User: The target is the transcription regulator AsnC/Lrp ligand binding domain-containing protein from Candidatus Verstraetearchaeota.

Target sequence: MVLACVLVFCEPGKFEEVLRNVKELQFVKRAFSVLGRCDVVAEIDAPTLEQVGLTVYEIARIDGVTSTETLVETIM

Starting minibinder: QTVVRAVVSEAELASGADVEVEVTQLSADTVRIRLTIPRGKRPPIRQTFRLRLSQLSRDDGELVFPFPVAGKTDRIRIRLN

The predicted pose of the binder on its target:
Amino acid sequence: MVLACVLVFCEPGKFEEVLRNVKELQFVKRAFSVLGRCDVVAEIDAPTLEQVGLTVYEIARIDGVTSTETLVETIM
Amino acid sequence: QTVVRAVVSEAELASGADVEVEVTQLSADTVRIRLTIPRGKRPPIRQTFRLRLSQLSRDDGELVFPFPVAGKTDRIRIRLN
């Protein structure tokens, strides 16, 4: 299992649609909007790094996403 | 806290997609991979990954991070110095 935290930056007025779409992705275990550095935070729990990469790629394709920053953690 | 010298010297995409890749070594075991994905006339999408070198698989002596493009699996290949 690979855990990752994704900071999602959105176009103005797009964060609710982005959040809705992010929550629907297979390996996103939770997501929420924030006020601060980014607009949406997504927590990924996936079997492999490849699946983390695919999930982040899908997030980046959501209309309204401008950038992402992914922090990958070790699973014990 | 011993720092092992591992220098990331090159990165390339296997598919040849028009994505700019920048790899920066943050520490002996940690890298940042930054992708710049063009969107025609719109500002490009920037994706950044922070991960440990130990989390990457190996292929032909290179570290590999898979990066899918348009539904295909691509790979970023990292040569250590």

Model: Every structure and outcome here comes from computational prediction, not from an assay.

User: What happens with binder mutations Q to W at position 55 and G to L at position 71?

Model: The modelled interface deteriorates sharply. Both original loop residues only graze the target, Q55 around its V72 to T74 stretch and G71 at its Y57. The variant has no reliable placement, so the added bulk is only a suspect.

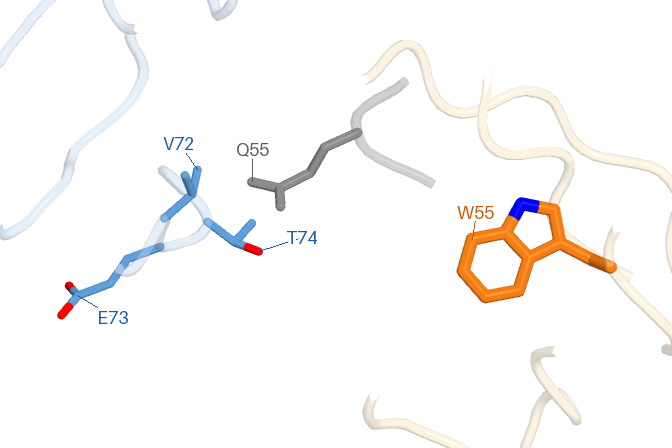
Q to W at position 55, overlaid on the template's pose near target V72, E73 and T74, with the old side chain gray, the new orange and target residues blue. Here and below, any dashes link polar atoms that lie close in one sampled model; the text follows the consensus of the predictions, so the two can differ.

User: What about I to Y at position 45 and F to Y at position 49?

Model: The modelled interface holds about level, so the starting design remains the template. On binder strand 4, Y49 preserves phenylalanine's packing against target V56 and T70, suggesting either ring fits. Y45 keeps target A60 but loses T66.

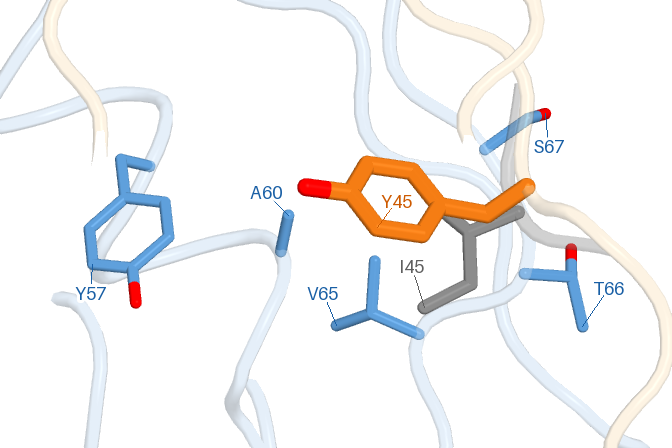
I to Y at position 45, with target Y57, A60 and T66.

User: And T to R at position 2 with P to A at position 68?

Model: The modelled interface improves greatly, and this becomes the template. On strand 5, proline touches target G53 and L54, whereas alanine touches L54 and Y57. Binder I37 and I45 also gain target Y57, and I45 reaches R61. Alanine may let the binder settle against this helix, though its effect is not separated from that of R2, a loop residue without stable target contact.

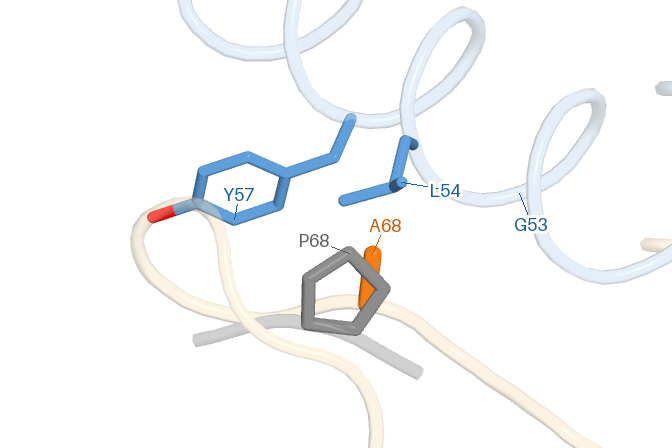
P to A at position 68, with target G53, L54 and Y57.

User: How about T to L at position 48 and A to R at position 68?

Model: This pair makes the modelled interface deteriorate. On strand 4, L48 retains threonine's backbone hydrogen bonds to target T68 and T70. R68 picks up target E50 and G53 but leaves Y57, which also loses its hydrogen bond with binder A70. Arginine may be too long here.

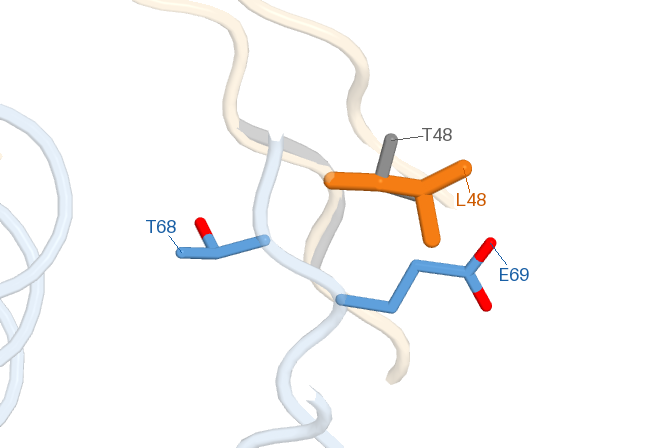
T to L at position 48, with target T68 and E69.

User: What if A to R at position 68 accompanies N to Q at position 81?

Model: The modelled interface deteriorates. Arginine keeps alanine's partners, target L54 and Y57, and loop position 81 has no lasting contact either way. Binder T73 loses target L54, but the contacts explain little else.

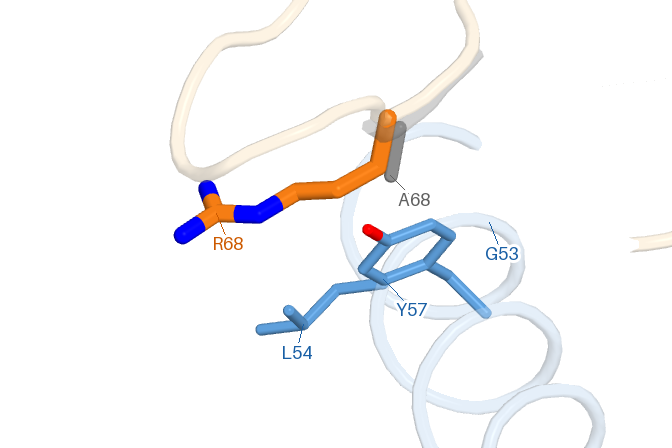
A to R at position 68, with target G53, L54 and Y57.

User: What do L to R at position 13 and Q to N at position 55 do?

Model: They improve the modelled interface, and both loop mutations enter the template. The contacts do not show why. Position 13 stays off the target, while the shorter N55 gives up glutamine's packing on target V72 and hydrogen bond to the E73 backbone.

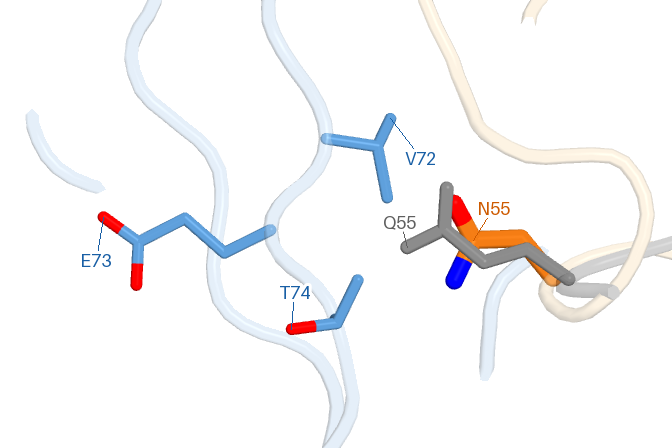
Q to N at position 55, with target V72, E73 and T74.

User: And V to A at position 19 with A to R at position 68?

Model: Here the modelled interface deteriorates. Loop position 19 never settles on the target, while R68 trades target Y57 for G53. Arginine has now fared poorly beside three different mutations, suggesting that this helix face prefers something small.

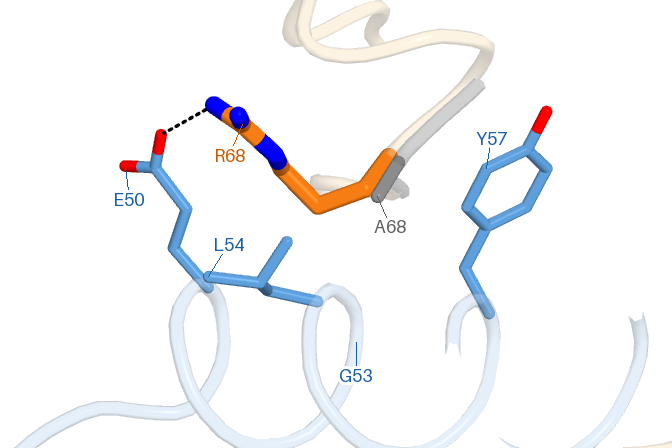
A to R at position 68, with target E50, G53, L54 and Y57.

User: What about F to Q at position 49 and R to F at position 50?

Model: A large deterioration of the modelled interface follows. On strand 4, polar Q49 keeps target T70 but loses V56. F50 preserves the backbone hydrogen bonds but cannot form arginine's salt bridge with target E69. Either loss could contribute.

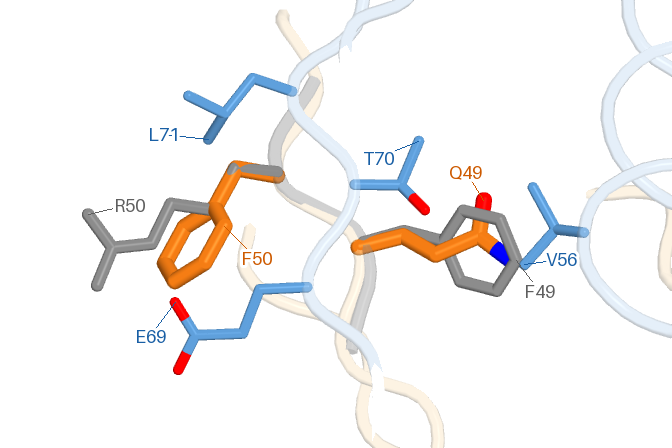
F to Q at position 49 and R to F at position 50, with target V56, E69, T70 and L71.

User: How do I to K at position 37 and F to V at position 49 fare?

Model: The modelled interface deteriorates markedly. On strand 3, lysine only brushes target Y57, where isoleucine packs. V49 loses target V56, as glutamine does, so reaching it may take a large ring. Neither mutation can be blamed alone.

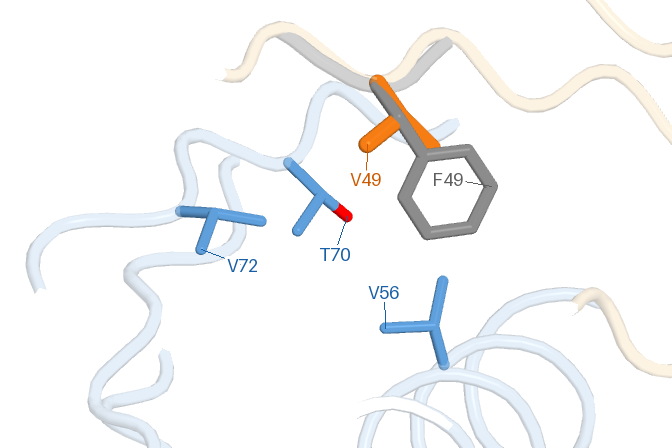
F to V at position 49, with target V56, T70 and V72.

User: What comes of E to D at position 12 and E to R at position 22?

Model: The modelled interface improves, making this the template. Neither loop position 12 nor position 22 on strand 2 holds a target contact before or after, so the gain is unexplained. It comes despite binder R50 losing its salt bridge with target E69.

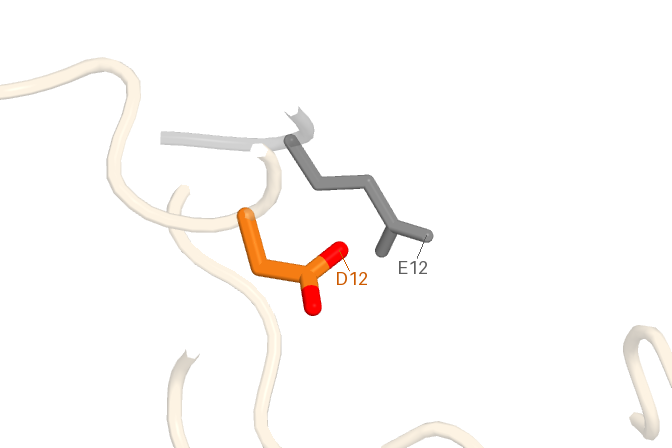
E to D at position 12, with no target residue near enough to draw.

User: And Q to E at position 1 with R to E at position 50?

Model: The modelled interface deteriorates. Position 1, in a loop, stays uninvolved. E50 keeps arginine's backbone bonds to target T70 and V72 and its packing on L71, but brings negative charge beside target E69, which probably repels it.

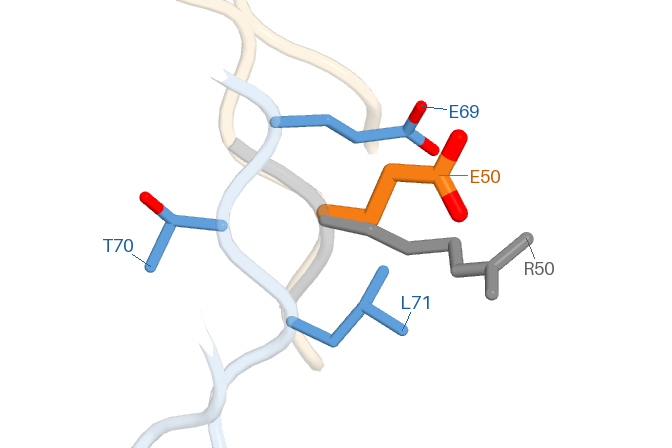
R to E at position 50, with target E69, T70 and L71.

User: Suppose V to L at position 31 joins R to E at position 50?

Model: Then the modelled interface deteriorates severely. E50 again neighbors target E69, while binder F65 and P66 lose target L49, and binder A68 loses target L54. Position 31 on strand 3 makes no stable target contact, so any effect of leucine is presumably indirect.

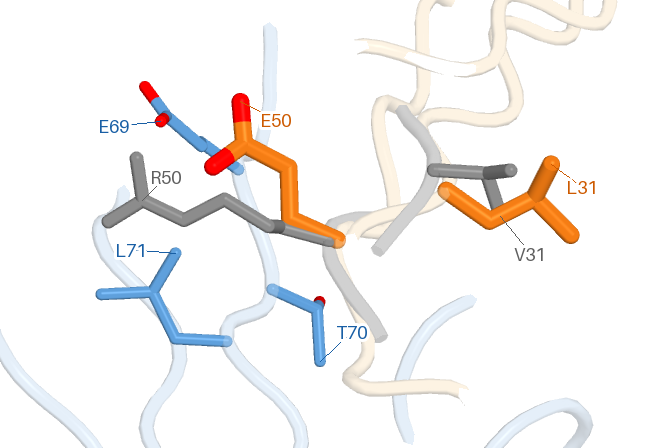
R to E at position 50 and V to L at position 31, with target E69, T70 and L71.

User: What about I to Y at position 45 and R to K at position 52?

Model: The modelled interface deteriorates greatly. Y45 exchanges packing on target Y57 and R61 for A60 and a hydrogen bond to T68, and binder I37 also loses Y57. Along strand 4, K52 drops a faint contact with target T74. Tyrosine's earlier tolerance may reflect a template in which I45 had no Y57 or R61 packing to lose, though the accompanying mutations differ too.

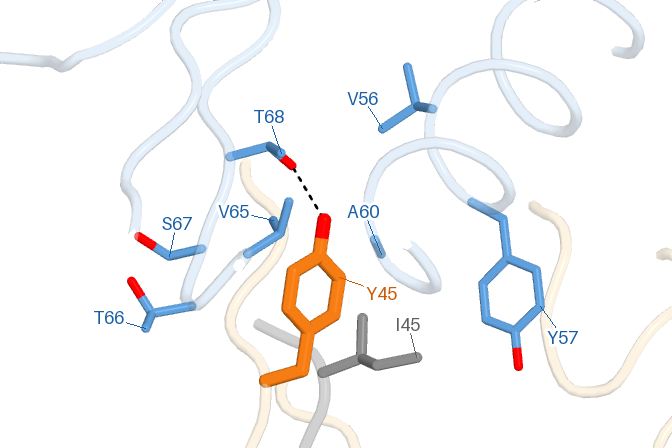
I to Y at position 45, with target Y57, A60 and T68.

User: How does V to R at position 7 do with R to E at position 50?

Model: The result is a deterioration of the modelled interface. Neither residue at position 7, on strand 1, engages the target. E50 retains the backbone pairing but again sets like charge near target E69.

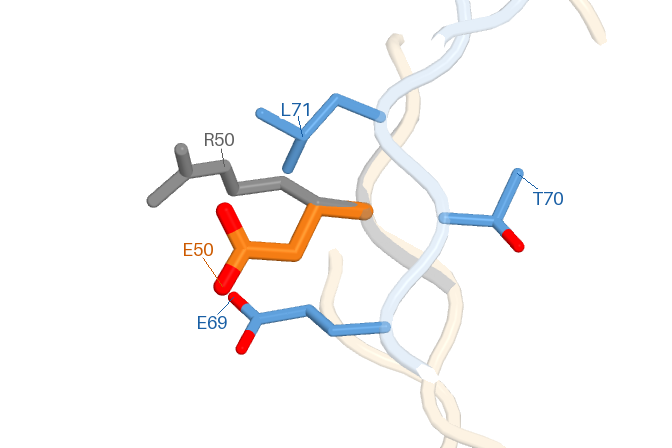
R to E at position 50, beside target E69, T70 and L71.

User: And E to L at position 10 with R to E at position 50?

Model: Again the modelled interface deteriorates. Loop position 10 remains outside the interface. All four variants with binder E50 place it near target E69 and lose ground, which supports repulsion as a shared cause.

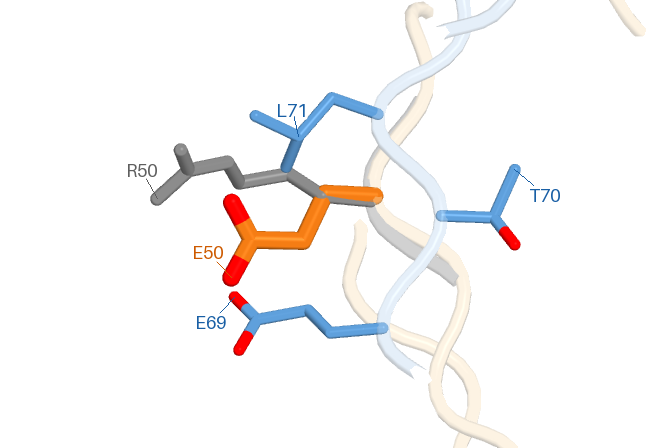
R to E at position 50, near target E69, T70 and L71.

User: What happens with R to E at position 39 and L to I at position 56?

Model: These loop mutations make the modelled interface deteriorate. Where arginine merely skims target R61, E39 forms a salt bridge with it and a hydrogen bond to Y57. I56 loses leucine's light touch on target L49, and binder Q47 shifts from target A60 to V56. The cause is unclear, but new polar bonds evidently guarantee no gain.

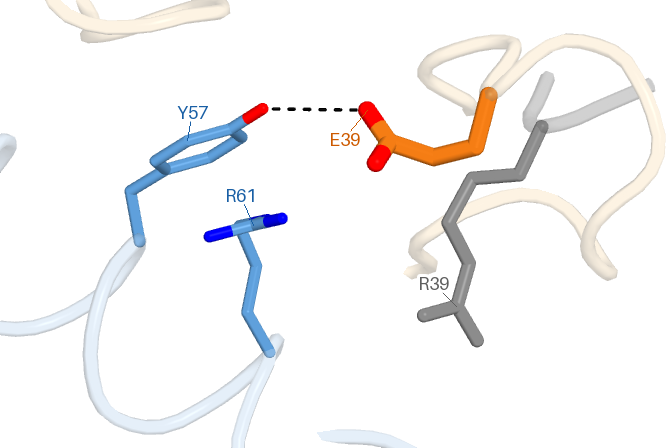
R to E at position 39, with target Y57 and R61.

User: How about P to Y at position 66 and V to I at position 69?

Model: The modelled interface deteriorates steeply. On strand 5, proline rests against target L49 and E50, whereas tyrosine keeps only E50. Position 69 hardly meets target Y57 either way, so losing proline's compact, rigid fit seems the likelier cause.

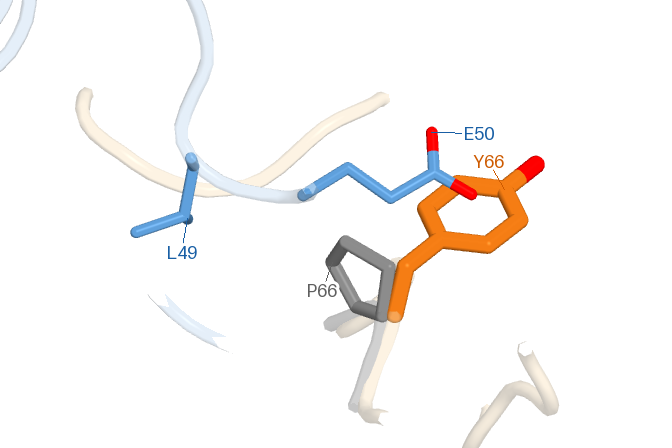
P to Y at position 66, with target L49 and E50.

User: And L to A at position 51 with L to V at position 56?

Model: The modelled interface deteriorates heavily. On strand 4, A51 still touches target V72, but offers less hydrophobic surface than leucine. Binder V56 loses the marginal contact with target L49. Trimming both leucines may loosen packing at the interface or within the binder.

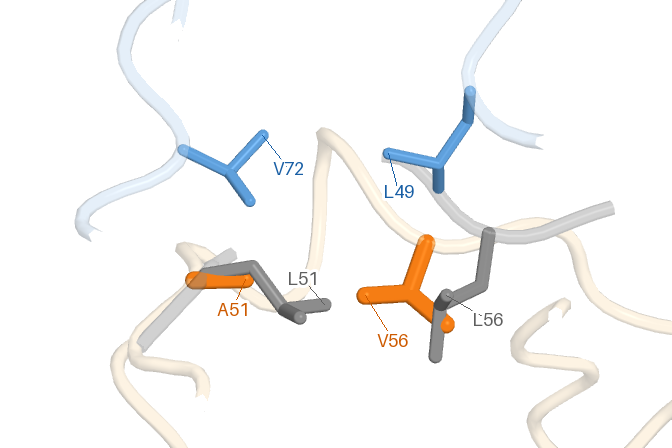
L to A at position 51 and L to V at position 56, with target L49 and V72.

User: Which design is best overall, and what does this target want?

Model: The best is the current template: QRVVRAVVSEADRASGADVEVRVTQLSADTVRIRLTIPRGKRPPIRQTFRLRLSNLSRDDGELVFPFAVAGKTDRIRIRLN

It carries R2, D12, R13, R22, N55 and A68, and its confidently modelled interface is greatly improved over the start.

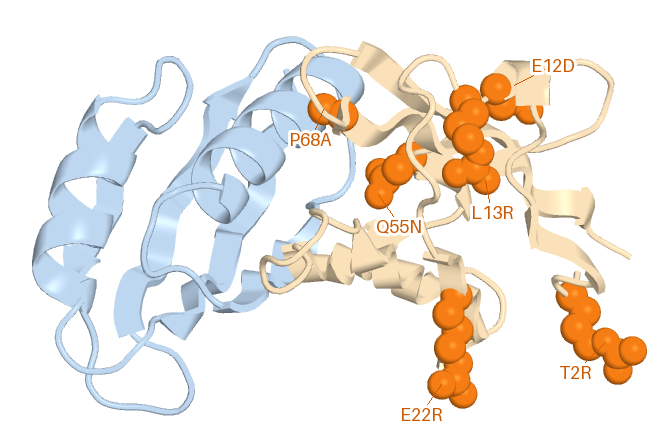
The whole final complex, target pale blue and binder pale orange, with side chains that differ from the start as orange spheres.

The predictions favor a binder strand whose positions 46, 48 and 50 pair through backbone hydrogen bonds with target T68, T70 and V72. Around it, they favor hydrophobic packing: an aromatic ring at 49 against target V56 and T70, leucine at 51 against V72, and isoleucines at 37 and 45 against Y57. Along the target's helix, they favor binder F65 and P66 over L49, and a small alanine at 68 facing L54 and Y57.

Since mutations come in pairs, individual preferences remain inferences. The most consistent are to avoid glutamate at binder position 50, beside target E69, and arginine at 68. More tentatively, the predictions disfavor smaller side chains at 49 and 51, lysine at 37, and tyrosine at 66 or, in this template, at 45.